# Side-chain changes in a minibinder against an Ignavibacteriota protein

Target, an N-terminal domain-containing protein from Ignavibacteriota (possibly a single domain of it): MNEQKKERIKNLMATLSALTDEEKEQLVAKLGIMNPEGHILSPRNQMLLYFQVGDKPLSVVAGFKQWQEAGRSVMQGERGYLIAVPATSKKENEEVNPEEEPEVYFLWRYVFDISQTKEAVTKVEEGVAA

Starting binder, 87 residues: SYKEARDEVIEVLSEVINDPDVSEGQKKVLQSEIDTVKKEFPEDTEENRDKFIEFVFLQALYLLFIMPDKKAFDKLADILLRLLDEQ

Structure prediction before any mutation:
């Protein structure tokens, strides 16, 4: 972790520590970042995005491929933000040892806010299909 | 020290798990986080310390979200700031 990231964490924690309980409640009440399906992101991922974006308003986030499936393209030059996606065992289809609990771990995934996307132009050549 | 900070984080998360206002689902998440601290951050190396700092930051944000007050957040914040100052 570089020194700039450490300084950002330090400054953010100091800012959050200075919040009153009322200000904290107002901040938490504004966290409603969702996926394109309208499902609210986990609390961890919402806070992770808040740290990365600061004051920038986020509303709907998804991966590059998810945006394409929703008919939107990530604009050139946009940088994604990282979230943690829970994953089960790599071998979900393989026999599971009944005496051993399944492993849960996190995969880091890039997501983009809807503001970083534009409506996709036609997905087919013009003049042939609608 | 790093090892003392790990033990303090586990203690804070354990206190939150025992809070009657914490839901069963939240307790499950917190227990998973305690297990992660024990499993993933065993040695005091630069890499582990950096990953641990990020982990504690994320836990502090989680506690800020789920708890009605800032007491648990403030405890993790103090630990985190101490770790950052030691570098």
């Amino acid at each position: 972790m570089n020194e700039q990231k450490k300084e950002r964490i330090k400054n953010l924690m100091a800012t959050l520590s200075a919040l009153t309980d009322e200000e904290k409640e107002q901040l938490v009440a504004k966290l409603g970042i969702m996926n394109p399906e309208g499902h609210i992101l986990s609390p961890r991922n919402q806070m992770l995005l808040y740290f990365q974006v600061g004051d920038k308003p986020l509303s709907v986030v998804a991966g590059f491929k998810q945006w394409q499936e929703a008919g939107r393209s990530v604009m050139q030059g946009e940088r994604g933000y990282l979230i943690a996606v829970p994953a089960t065992s790599k071998k979900e289809n393989e026999e599971v040892n009944p005496e051993e609990e399944p492993e849960v771990y996190f995969l880091w995934r890039y997501v983009f806010d809807i503001s970083q996307t534009k409506e996709a132009v036609t997905k087919v050549e013009e003049g042939v299909a609608a | 020290s790093y090892k003392e900070a790990r033990d303090e984080v586990i203690e804070v998360l354990s206190e939150v798990i025992n809070d009657p206002d914490v839901s069963e689902g939240q307790k499950k998440v917190l227990q998973s986080e305690i297990d992660t601290v024990k499993k993933e951050f065993p040695e005091d190396t630069e890499e582990n310390r950096d990953k641990f700092i990020e982990f504690v930051f994320l836990q502090a944000l989680y506690l800020l979200f789920i708890m009605p007050d800032k007491k648990a957040f403030d405890k993790l914040a103090d630990i985190l700031l101490r770790l950052l100052d030691e570098q």

The target site includes a helical surface, with nonpolar Ile9, Leu12, Met13, Leu16 and Phe51 bordered by Lys6 and Lys10, as well as strands carrying Ala84, Tyr105, Phe106 and Trp108. The starting binder meets the helical surface mainly through its helices 3 and 4.

All structures and binding changes described here are computed, and none has been measured. Each variant is built from and compared with the parent sequence, the best design up to that point. Changes are always to the binder.

## 1. Leu61 to His

Binder Leu61, in helix 3, rests against target Leu16 and Phe51. With His in its place, predicted affinity decreases. The model finds no reliable binding pose, plausibly because a polar imidazole ring suits these nonpolar neighbours poorly. The parent sequence stays.

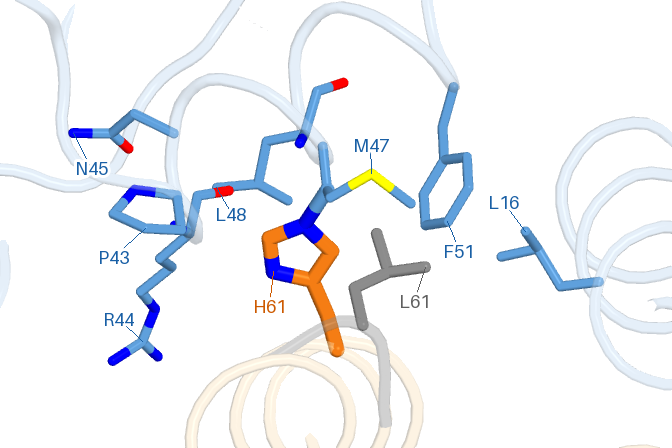
Leu61 to His near target Leu16, Leu48 and Phe51, with the old side chain gray, the new one orange and target residues blue. These views use one predicted model apiece and draw its polar contacts as dashes; the text goes by what most predictions agree on, which may be fewer bonds.

## 2. Lys70 to Ala

Binder Lys70, in a loop, hydrogen-bonds to the backbone of target Ser17. The predicted effect of Ala on binding is likely neutral. Ala70 makes no consistent contact, and binder Leu64 also leaves target Leu16. The hydrogen bond appears to contribute little, perhaps because water can replace it. The change is not kept.

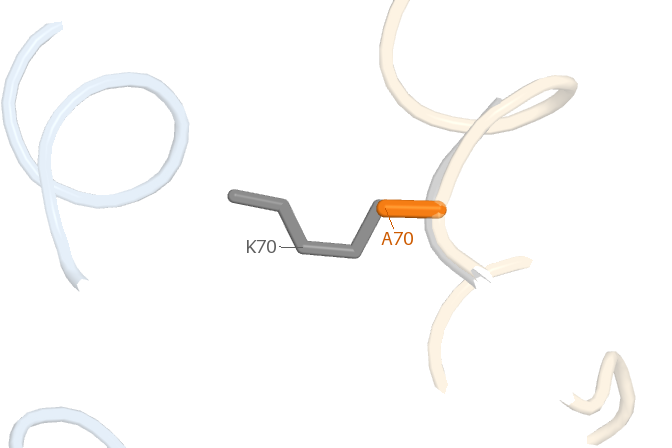
Lys70 to Ala, with the parent laid onto the new pose and no target residue near enough to draw.

## 3. Tyr62 to Arg and Leu81 to Val

Binder Tyr62, in helix 3, has no consistent target contact, while Leu81, in helix 4, lies against target Lys10. Per the model, the two changes together probably impair recognition of the target. No dependable pose emerges. Arg adds a charge and Val is shorter and less suited to a helix, but their effects cannot be separated. Both are dropped.

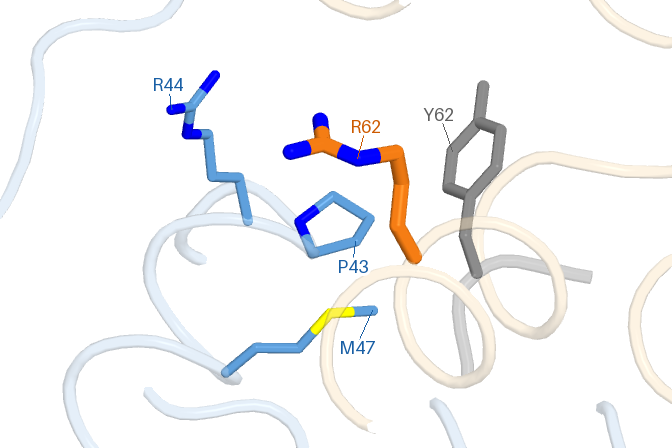
Tyr62 to Arg, shown with target Pro43, Arg44 and Met47.

## 4. Leu80 to Lys

Binder Leu80, in helix 4, sits against target Ile9 and Met13. With Lys here, predicted affinity decreases sharply. The placement of the binder becomes uncertain. A likely reason is the cost of burying a charged amine against hydrocarbon and thioether groups, which cannot compensate for its lost water. Leu80 is retained.

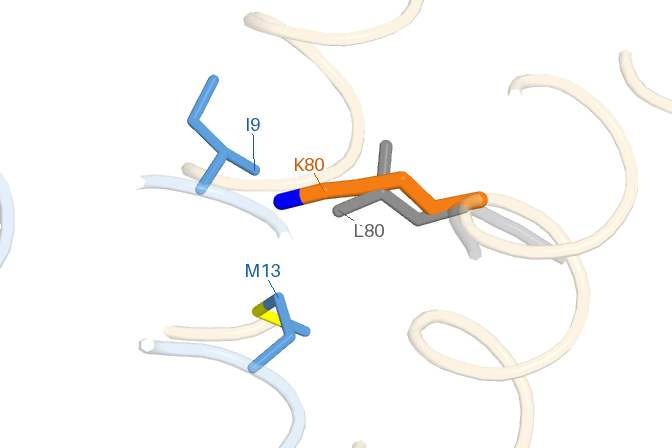
Leu80 to Lys, laid onto the parent's pose beside target Ile9 and Met13.

## 5. Leu61 to Phe and Lys70 to Tyr

These changes replace binder Leu61, which touches target Leu16 and Phe51, and Lys70, which bonds to the Ser17 backbone. The predicted binding outlook is likely negative. The model cannot place this variant with confidence. Phe keeps position 61 nonpolar but may be too bulky, although Tyr70 could equally be responsible. Neither change is kept.

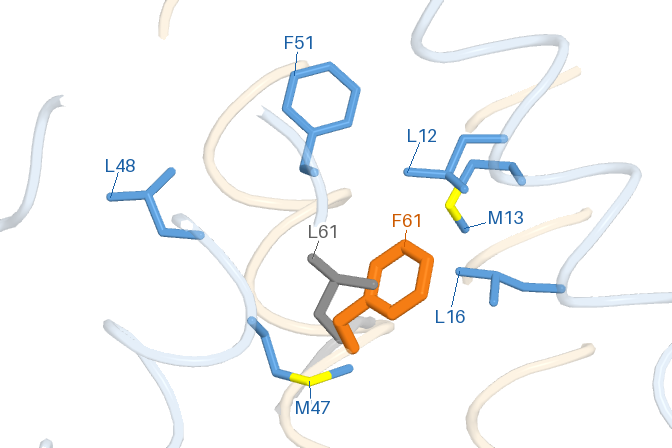
Leu61 to Phe, laid onto the parent's pose near target Leu12, Met13, Leu16 and Phe51.

## 6. Glu33 to Ala and Lys70 to Ala

Binder Glu33, in helix 2, has no consistent target contact, and Lys70 bonds to the backbone of target Ser17. The model suggests that Ala at both positions probably weakens recognition. No reliable pose is found. Because Ala70 alone is tolerated, the loss points to Ala33 or to the combination, though the contacts do not explain it. The parent sequence stays.

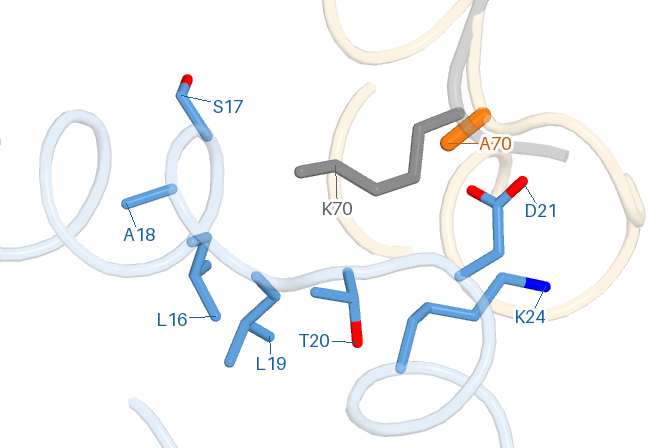
Lys70 to Ala, laid onto the parent's pose near target Leu16, Ser17 and Lys24.

## 7. Gln87 to Asn

Gln87, the binder's C-terminal residue, leans on target Lys6. With Asn, predicted affinity increases. The backbone of Asn87 now hydrogen-bonds to Lys6, and the shorter side chain may let the chain end settle closer to that amine. This variant becomes the parent sequence. Its model also shows binder Gln26, Glu33 and Tyr62 engaging the target's strands, which a change at the terminus does not readily explain.

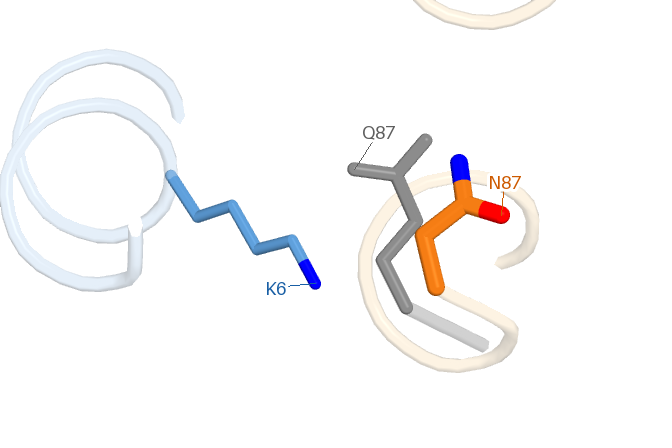
Gln87 to Asn beside target Lys6, with the parent laid onto the new pose.

## 8. Leu58 to Glu

Binder Leu58, in helix 3, lies against target Gln52. The predicted outlook for Glu is likely negative, by a large margin. The binder shifts, bringing Glu58 against target Phe106. Binder Glu54, Phe57 and Leu64 gain contacts, but Ser23 leaves target Glu103, and Gln26 loses both Tyr105 and its bond to the Phe106 backbone. The carboxylate probably resists burial where Leu fits, displacing helix 2. Leu58 is retained.

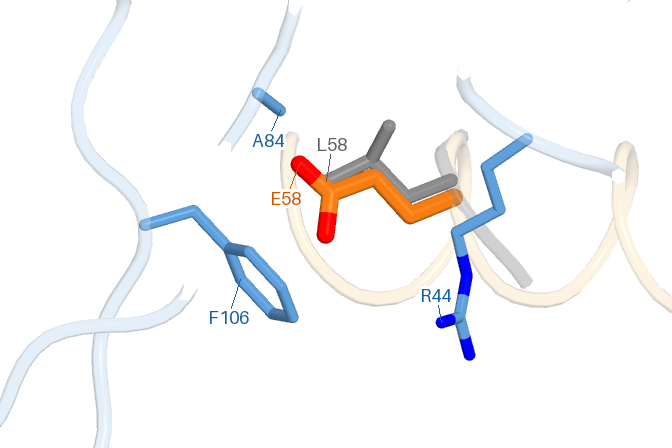
Leu58 to Glu near target Arg44, Ala84 and Phe106, with the parent laid onto the new pose.

## 9. Glu33 to Asp

In the current parent sequence, binder Glu33 hydrogen-bonds to target Trp108. Per the model, Asp probably impairs recognition. Asp33 only grazes Trp108, and binder Phe65 loses target Leu48. Asp keeps the charge but is shorter and less favourable in a helix, so both reach and local geometry may suffer. The change is dropped.

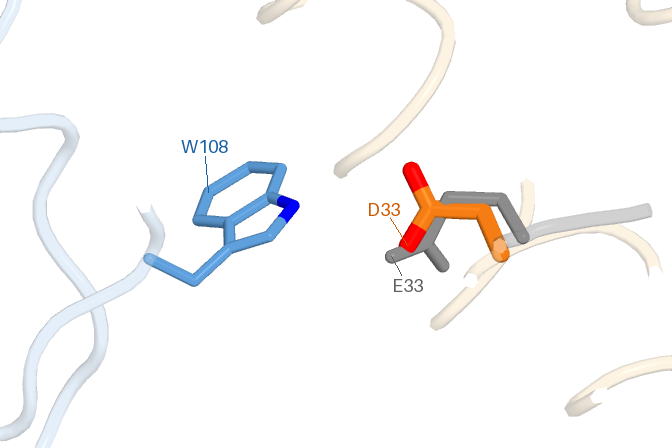
Glu33 to Asp beside target Trp108.

## 10. Gln26 to Asp and Tyr62 to Phe

Binder Gln26, in helix 2, touches target Tyr105, while Tyr62 touches target Phe106 and Trp108. Both hydrogen-bond to the Phe106 backbone. With the two changes, predicted affinity falls steeply. No dependable pose remains. Asp lacks the reach and the donor group of Gln, and Phe lacks the hydroxyl of Tyr, so both bonds may be lost at once. Neither change can be blamed alone, and neither is kept.

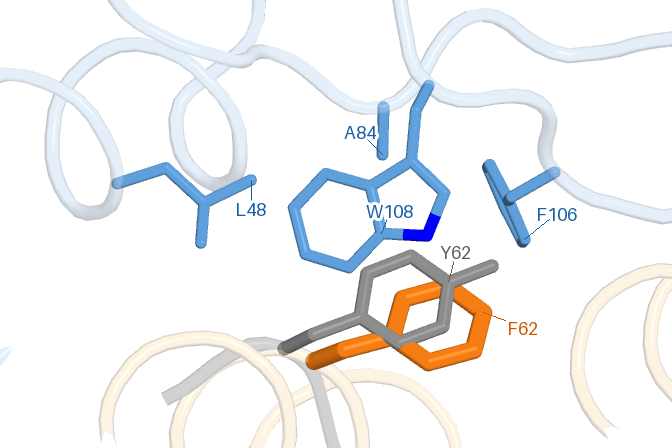
Tyr62 to Phe, laid onto the parent's pose near target Leu48, Ala84, Phe106 and Trp108.

## 11. Ser23 to Pro

Binder Ser23, in the loop just before helix 2, rests on target Glu103. The predicted binding outlook for Pro is likely positive. Pro23 keeps that contact, and its ring may stiffen the entry to the helix in a shape that suits the target. Binder Glu33 loses its bond to target Trp108, so that bond appears dispensable here. This variant becomes the parent sequence.

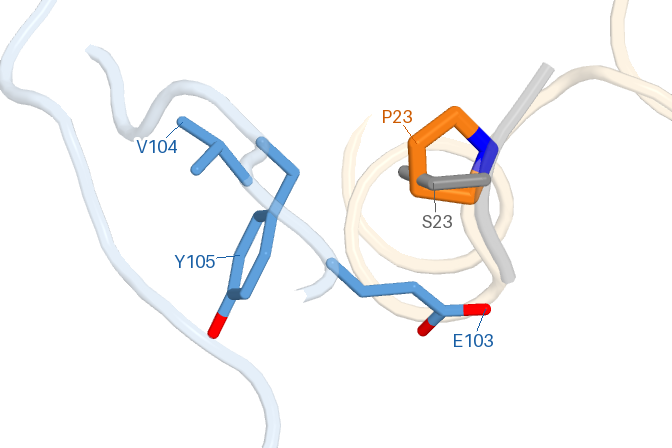
Ser23 to Pro beside target Glu103, Val104 and Tyr105.

## 12. Leu64 to Met

Binder Leu64, in helix 3, touches target Leu16. According to the model, Met probably weakens recognition. Met64 touches the same residue, so the contacts give no explanation. One possibility is that the more flexible chain costs more to hold in place. Leu64 is retained.

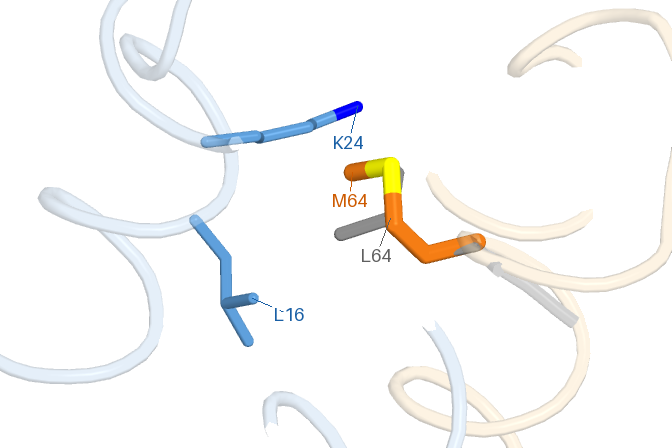
Leu64 to Met near target Leu16 and Lys24.

## 13. Leu81 to Ile

Binder Leu81, in helix 4, lies along target Lys10. With Ile, predicted affinity is maintained. Ile81 makes only marginal contact with Lys10, which suggests that close packing here adds little. The parent sequence stays.

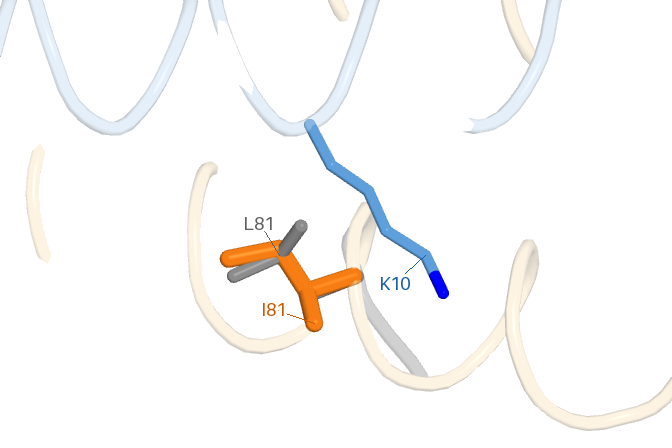
Leu81 to Ile beside target Lys10.

## 14. Glu24 to Val

Binder Glu24, at the start of helix 2, only brushes target Glu103. The predicted outlook for Val is likely neutral. Val24 is just as peripheral. Removing a negative charge near Glu103 brings no evident gain, probably because the position faces mostly solvent. The change is not kept.

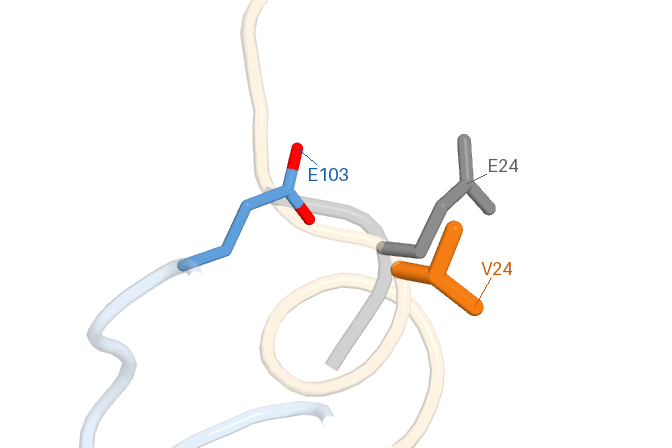
Glu24 to Val beside target Glu103.

## 15. Pro23 to Thr

Binder Pro23 rests on target Glu103. Per the model, Thr probably impairs recognition severely. Thr23 has no consistent contact and the binder shifts. Binder Gln26 and Val29 leave target Tyr105, and Gln26 loses its bond to the Phe106 backbone, while Glu54 and Phe57 gain contacts on the target's N-terminal segment. Since Ser also keeps the Glu103 contact, the branched shape of Thr may be the problem, beyond any lost rigidity. Pro23 is retained.

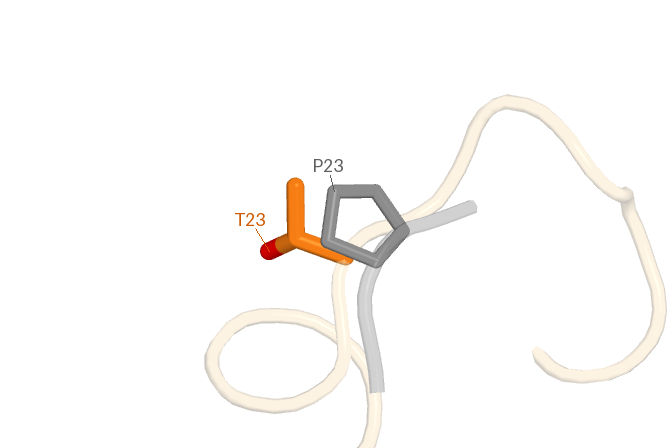
Pro23 to Thr, with the parent laid onto the new pose and no target residue near enough to draw.

## 16. Phe57 to Gln and Tyr62 to Ile

Both positions are in binder helix 3, where Phe57 now touches target Leu12, Met13 and Leu16, and Tyr62 touches target Ala84 and Trp108. With the two changes, predicted affinity increases.

Gln57 lies against target Ile9 and Leu12, and Ile62 adds target Leu48 and Leu82 to the contacts Tyr made. Binder Val29 and Leu30 reach target Trp108 and Leu61 reaches Gln52, although Phe65 leaves Leu16. Replacing two aromatic rings with smaller groups may let the binder seat more closely, but neither change can be credited alone. This variant becomes the parent sequence.

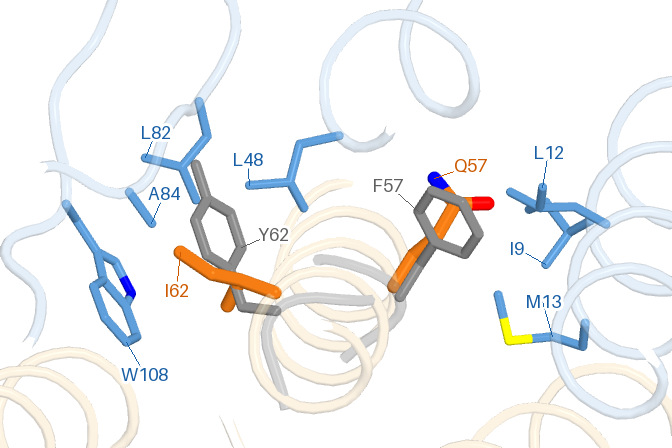
Phe57 to Gln and Tyr62 to Ile, shown with target Ile9, Leu12, Leu48, Leu82, Ala84 and Trp108.

## 17. Leu81 to Tyr

Binder Leu81 now touches target Lys10 and Met13. The predicted binding outlook for Tyr is likely neutral. Tyr81 touches the same residues, suggesting an open edge that has room for a ring but does not reward it. The parent sequence stays.

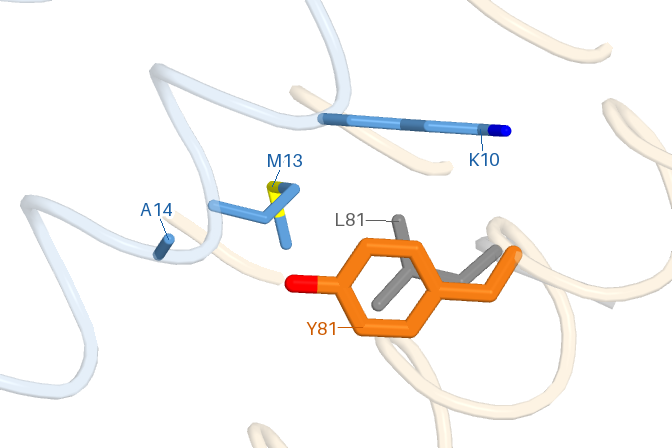
Leu81 to Tyr near target Lys10, Met13 and Ala14.

## The resulting design

The best design is variant 16, which carries Ser23 to Pro, Phe57 to Gln, Tyr62 to Ile and Gln87 to Asn. Its interface is modelled with confidence, and its predicted binding is far better than that of the starting binder.

Final binder: SYKEARDEVIEVLSEVINDPDVPEGQKKVLQSEIDTVKKEFPEDTEENRDKFIEFVQLQALILLFIMPDKKAFDKLADILLRLLDEN

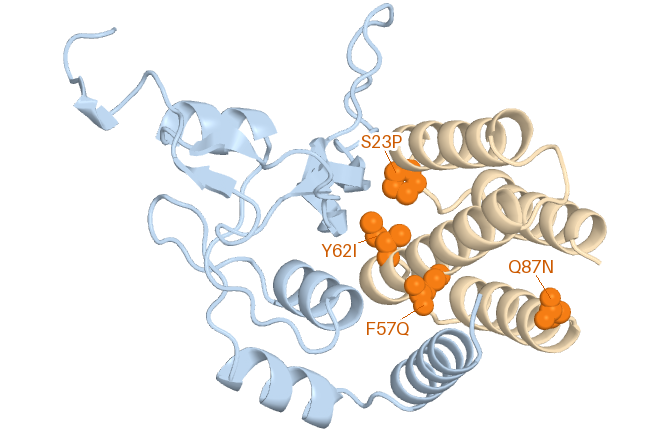
The whole final complex, with the target pale blue, the binder pale orange and the side chains that differ from the start as orange spheres.

## What the target wants from a binder

The predictions favour a largely nonpolar centre spanning the target's helices and strands. On the helices, they favour Leu at binder positions 58, 61, 64 and 80, facing target Gln52, Phe51, Leu16 and Met13, respectively. Binder Phe65 and Phe73 also make broad contacts there, but are untested. Ile62, which bridges target Leu48 and the strands, is favoured together with Gln57.

Along the strands, the predictions favour Pro23 against target Glu103, with Gln26 bonded to the Phe106 backbone and Val29 and Leu30 against Trp108. At the polar rim, they favour Asn87 beside target Lys6. Binder Glu54 and Asp85 form modelled salt bridges with target Arg79 and Lys10, and positions 24, 70 and 81 each tolerate the single changes tried.

The predictions argue against a charge at binder position 58 or 80, His at 61, Met at 64, Asp at 33 and Thr at 23. Above all, they disfavour pulling helix 2 off the target's Tyr105–Phe106 strand, a loss that extra contacts on the helical surface do not appear to repay.